# Substitutions in an antibody against ribonuclease VapC

The target is VapC, a bacterial ribonuclease. The binding site spans two helical stretches and neighbouring loops, offering hydrophobic side chains, exposed backbone groups and several charges.

Target sequence: MYLLDTDILIDIQRGHAPAIAWFASLPELPSVPGFVVMELIQDAQNKQKLRHTLKLVAPLTTIWPTEADLNRALSDFTAYHLSDSLGLLDALIGACAVGRGATLCTFNVKHYRVIPGLVMAQPYTR

The binder is an antibody Fv, made of heavy and light variable domains.

Starting sequences: VH: EVQLVESGGGLVQPGGSLRLSCAASGFTFSQFSMNWVRQAPGKGLEWVSWINPDGSETYYADSVKGRFTISRDNAKNSLSLQMNSLRDEDTAVYYCARQVSFGDFHLMMVWGQGTTVTVSS VL: DIQMTQSPSSVSASVGDRVTITCRASQGISNNLAWYQQKPGKAPKFLIYAANAKASGVPSRFSGSGSGTDFTLTISSLQPEDFATYYCLQDYSFPWTFGGGTKVEIK

All structures and binding outcomes here are computed predictions, not measurements. Numbering runs sequentially along each chain and follows no antibody scheme. Binder residues are marked heavy or light.

In the starting model, heavy CDR-H1 lies along the target loop from P27 to L29. Heavy CDR-H3 meets a hydrophobic patch formed by target I12, I20, F23 and A24, and makes salt bridges with target R51 and K55. The light chain touches target I20 and A21. Each step modifies the incumbent, the best design so far, and is judged against it.

## Step 1: heavy T28I and R98F

Is the pairing of heavy T28I and R98F affinity-enhancing, affinity-reducing or affinity-neutral?

Prediction: Strongly affinity-reducing. The starting design remains the incumbent.

Heavy T28 in CDR-H1 hydrogen-bonds to the backbone of target P27, while heavy R98 in CDR-H3 does so with target A24 and L26. Neither new side chain can donate a hydrogen bond, which may explain the loss. However, the variant cannot be placed reliably on the target, and this step does not separate the two substitutions.

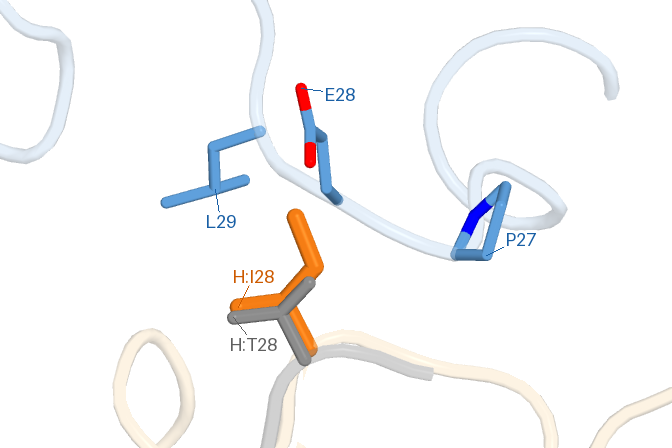
Heavy T28I, with the variant laid onto the earlier pose, shows the old side chain in gray, the new one in orange and target P27, E28 and L29 in blue. Only one of the repeated predictions is pictured each time, with dashes for its possible hydrogen bonds; the text goes by what most predictions agree on, which may be fewer bonds.

## Step 2: light A53R

Would light A53R tighten or loosen the grip on the target?

Prediction: Tighten it. This variant becomes the incumbent.

Light A53 in CDR-L2 makes no consistent contact with the target, whereas arginine rests against target G15. Glycine leaves the backbone accessible, and the longer side chain probably helps by spanning a gap that alanine cannot.

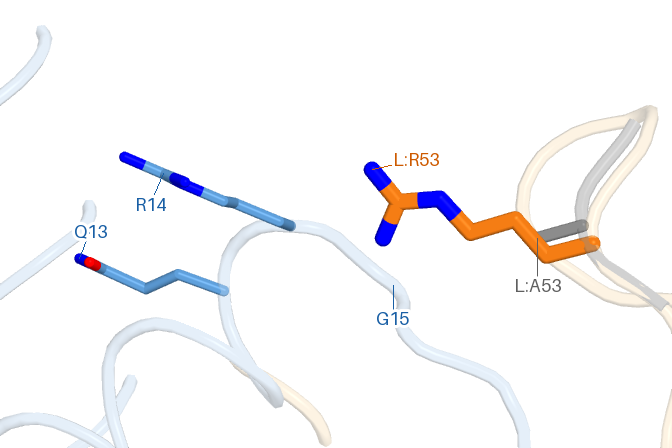
Light A53R is shown beside target Q13, R14 and G15.

## Step 3: light R53Q

If light R53Q were the only difference from the incumbent, would binding remain the same?

Prediction: No, it would decrease. Light R53 stays.

Glutamine only grazes target G15, where arginine sits snugly. It is polar but shorter and uncharged, so lost reach is a plausible cause, although charge may also matter.

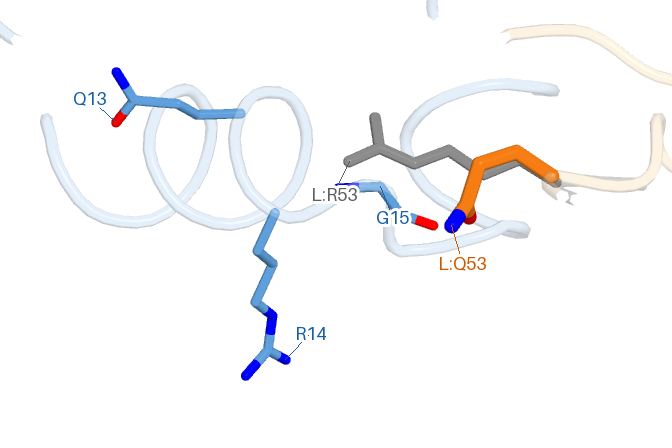
Light R53Q is shown with target Q13, R14 and G15.

## Step 4: light S56T

Does light S56T weaken or strengthen the association with the target?

Prediction: It does neither to any clear degree. The incumbent keeps light S56.

At this CDR-L2 position, both residues touch target A21. Threonine retains the hydroxyl, adds a methyl group and gains a hydrogen bond to the backbone of target A17. The contacts do not explain why that bond brings no evident benefit.

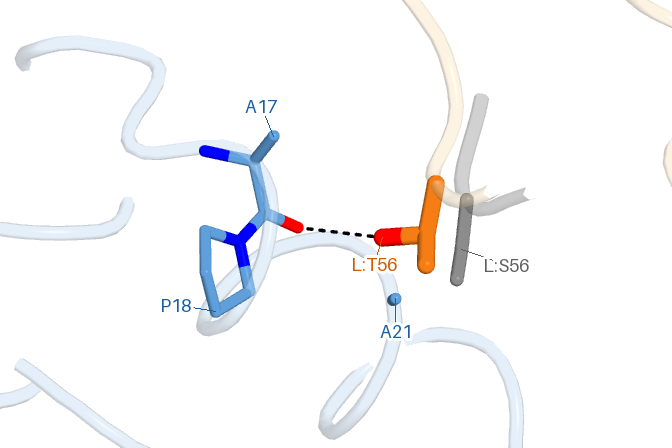
Light S56T appears with target A17, P18 and A21.

## Step 5: heavy F102W

Is the effect of heavy F102W on affinity positive, negative or null?

Prediction: Negative, by a wide margin. The incumbent stands.

Heavy F102 in CDR-H3 nestles against target I12, I20 and F23. With tryptophan, the model finds no dependable binding arrangement. The larger double ring may be too bulky for this hydrophobic patch.

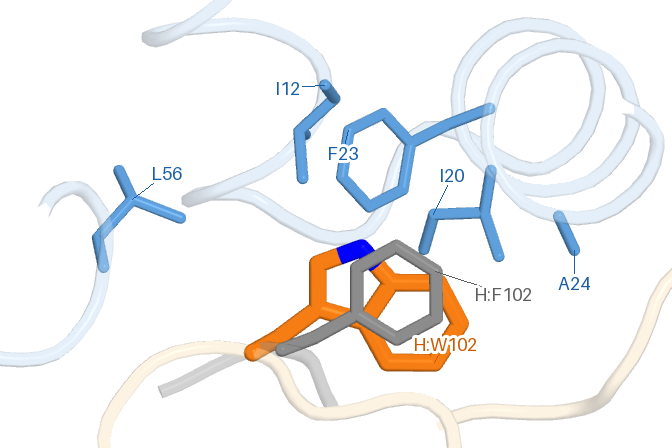
Heavy F102W is shown among target I12, I20, F23, A24 and L56.

## Step 6: heavy F102S and G103A

How would you categorise heavy F102S with G103A: affinity-enhancing, affinity-reducing or affinity-neutral?

Prediction: Sharply affinity-reducing. Neither substitution is kept.

Serine puts a small polar group where heavy F102 covers the hydrophobic patch. Heavy G103 only brushes target K55 and L56, but alanine there could restrict how the loop bends. Either change could be responsible, and the variant's placement is too uncertain to reveal new contacts.

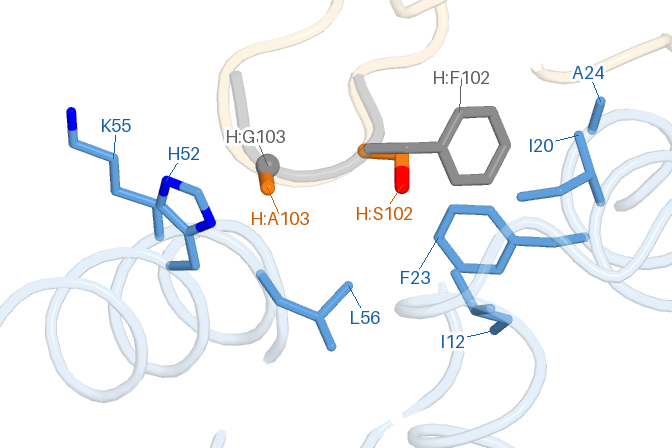
Heavy F102S and G103A appear with target I12, I20, F23, A24, H52, K55 and L56.

## Step 7: heavy R98I

Would heavy R98I tighten or loosen the hold on VapC?

Prediction: Loosen it greatly. Heavy R98 stays.

In the incumbent, heavy R98 hydrogen-bonds to the backbone of target A24. The isoleucine variant has no trustworthy bound model. Like phenylalanine in step 1, isoleucine lacks a side-chain donor, suggesting that this position needs arginine's reach and hydrogen bonding. Since losing arginine alone is so costly, step 1 says little about heavy T28I.

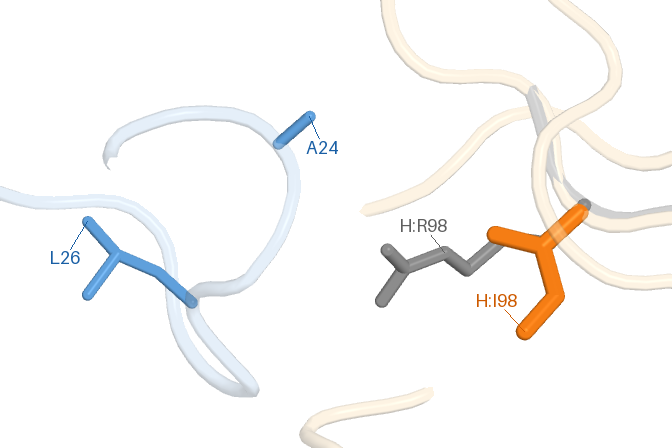
Heavy R98I is shown beside target A24 and L26.

## Step 8: heavy Q31W

With heavy Q31W as the only change, would binding remain the same?

Prediction: No, it would fall steeply. The incumbent is unchanged.

Heavy Q31 in CDR-H1 lies against target L29 and hydrogen-bonds to its backbone. Tryptophan leaves the binding orientation unresolved. Its rigid ring probably cannot reproduce the fit and bonding geometry of a slender, flexible amide side chain.

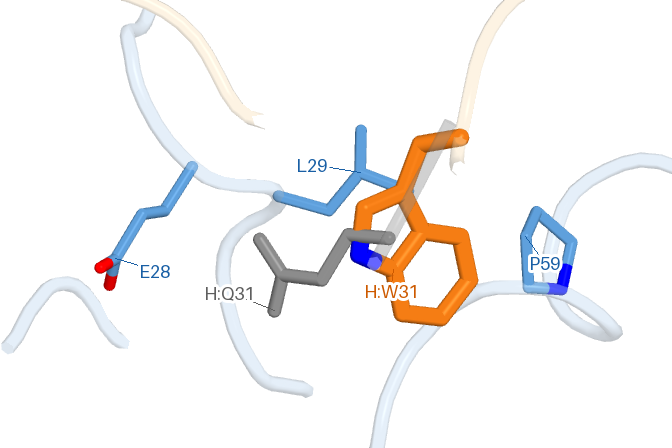
Heavy Q31W appears with target E28, L29 and P59.

## Step 9: heavy G26L

Does the heavy G26L variant associate more weakly or more strongly with the target?

Prediction: Neither, as it fares about the same. Heavy G26 is retained.

Glycine and leucine alike only skim target P27. This CDR-H1 position seems to lie at the rim of the interface, where added hydrophobic bulk finds little to cover.

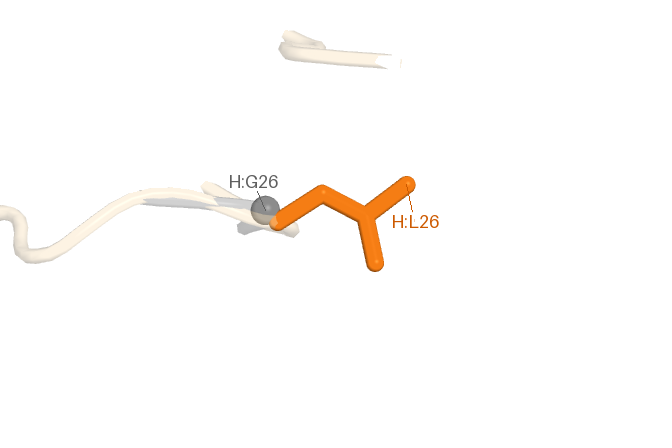
Heavy G26L is shown with no target residue near enough to be drawn.

## Step 10: heavy Q31Y

Does heavy Q31Y have a positive, negative or null effect on affinity?

Prediction: A large negative one. Heavy Q31 stays.

Tyrosine replaces the glutamine that bonds to the backbone of target L29, and no reliable complex emerges. Its hydroxyl can form hydrogen bonds, but sits at the far end of a stiff ring. Together with step 8, this suggests that large aromatics suit the position poorly.

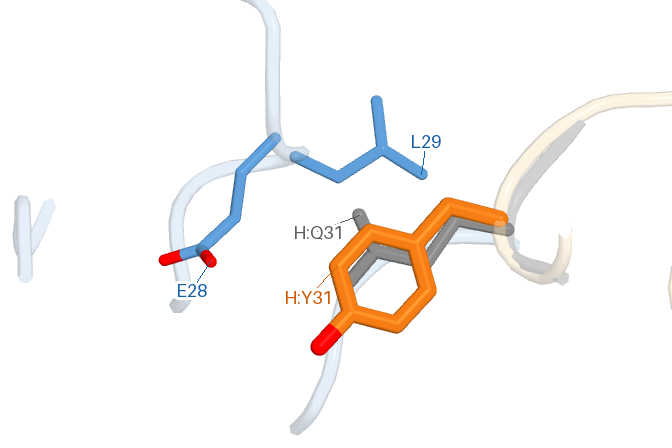
Heavy Q31Y, with the variant laid onto the earlier pose, appears beside target E28 and L29.

## Step 11: light A55M

Is light A55M affinity-enhancing, affinity-reducing or affinity-neutral?

Prediction: Affinity-enhancing. It joins light A53R in the incumbent.

Light A55 in CDR-L2 has no lasting contact with the target. Methionine reaches target I20, and neighbouring light S56 gains contact with target A17. The flexible, nonpolar side chain probably extends the binder's coverage of the hydrophobic patch.

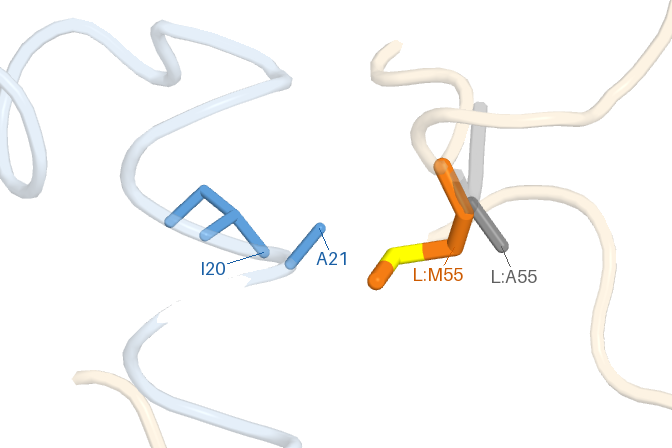
Light A55M is shown with target I20 and A21.

## Step 12: heavy T28K and F102I

Would heavy T28K and F102I together tighten or loosen the grip?

Prediction: Tighten it. Both enter the incumbent.

Heavy K28 preserves threonine's backbone-to-backbone hydrogen bond with target P27, and also lies against target E28, forming a salt bridge. Heavy I102 still touches target I12, I20 and F23, but drops the contact that phenylalanine makes with target A24 in the previous incumbent.

The new charge pair may supply the gain, or isoleucine may fit the patch better, but neither substitution is tested alone. An aromatic ring is apparently unnecessary at heavy position 102.

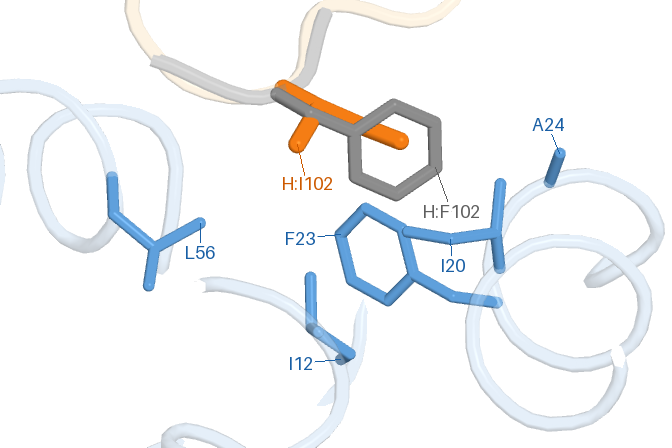
Heavy F102I is shown among target I12, I20, F23, A24 and L56.

## Step 13: heavy F32V

If the variant differed from the incumbent only by heavy F32V, would binding stay the same?

Prediction: No, it would decrease. Heavy F32 is kept.

Heavy F32 in CDR-H1 leans on target L29, while the shorter valine finds no steady partner. Heavy R98 also loses its bond to the backbone of target A24, and light S56 loses contact with target A17. The ring may therefore help seat the wider interface.

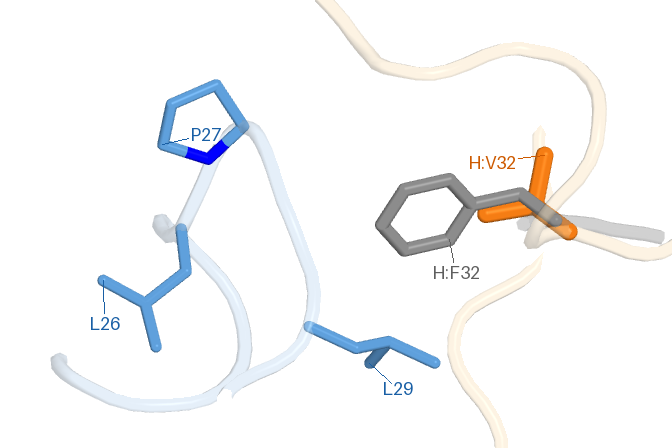
Heavy F32V appears with target L26, P27 and L29.

## Step 14: light R53V and K54L

Do light R53V and K54L together weaken or strengthen the association?

Prediction: They weaken it. Neither is carried forward.

In this incumbent, light R53 touches target G15 and hydrogen-bonds to the backbone of target Q13. Valine loses the bond and scarcely reaches target G15. Light position 54 has only glancing contact with target A17 as either lysine or leucine. Losing arginine is the likelier cause, in line with step 3, though light K54L may contribute.

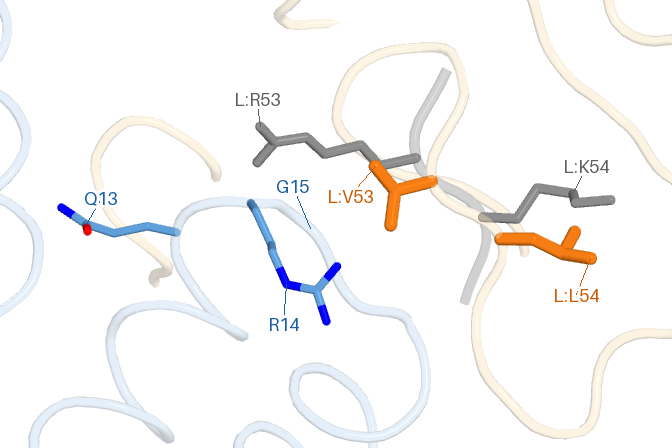
Light R53V and K54L are shown with target Q13, R14 and G15.

## The design with heavy T28K and F102I, light A53R and A55M

The best design overall comes from step 12 and carries these four substitutions. It is predicted to bind far better than the starting design, and its interface is modelled with confidence.

Final sequences: VH: EVQLVESGGGLVQPGGSLRLSCAASGFKFSQFSMNWVRQAPGKGLEWVSWINPDGSETYYADSVKGRFTISRDNAKNSLSLQMNSLRDEDTAVYYCARQVSIGDFHLMMVWGQGTTVTVSS VL: DIQMTQSPSSVSASVGDRVTITCRASQGISNNLAWYQQKPGKAPKFLIYAANRKMSGVPSRFSGSGSGTDFTLTISSLQPEDFATYYCLQDYSFPWTFGGGTKVEIK

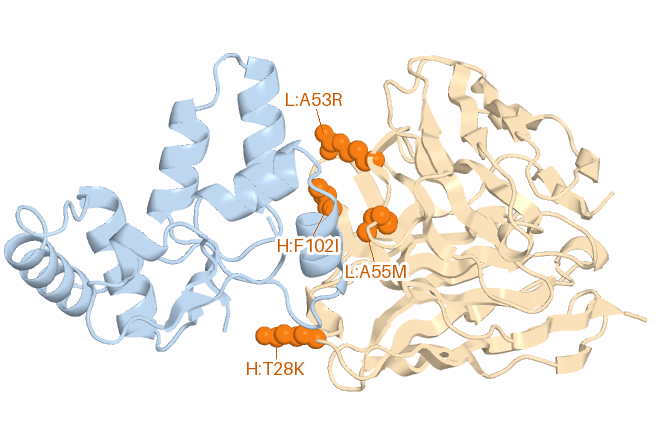
The whole complex shows the target in pale blue and the binder in pale orange, with side chains that differ from the start as orange spheres.

## What VapC wants from a binder

At the hydrophobic patch, the predictions favor nonpolar side chains of moderate size. Isoleucine or phenylalanine at heavy position 102 covers target I12, I20 and F23. Around it, heavy V100 and M109 meet target A24, while light Y49 and M55 meet target I20.

Along exposed target backbone, they favor flexible polar side chains: heavy R98 for target A24 and L26, heavy Q31 for target L29, and light R53 for target Q13 and G15. The ring of heavy F32 adds support against target L29. The best model also pairs opposite charges, heavy K28 with target E28 and heavy D104 with target R51 and K55, though neither pairing is tested separately.

The predictions argue against tryptophan at heavy 102, large aromatics at heavy 31, hydrophobic replacements for heavy R98, and shorter side chains in place of heavy F32 or light R53. They also disfavor heavy F102S combined with G103A. Extra bulk at heavy 26 or light 56 brings no clear computed gain.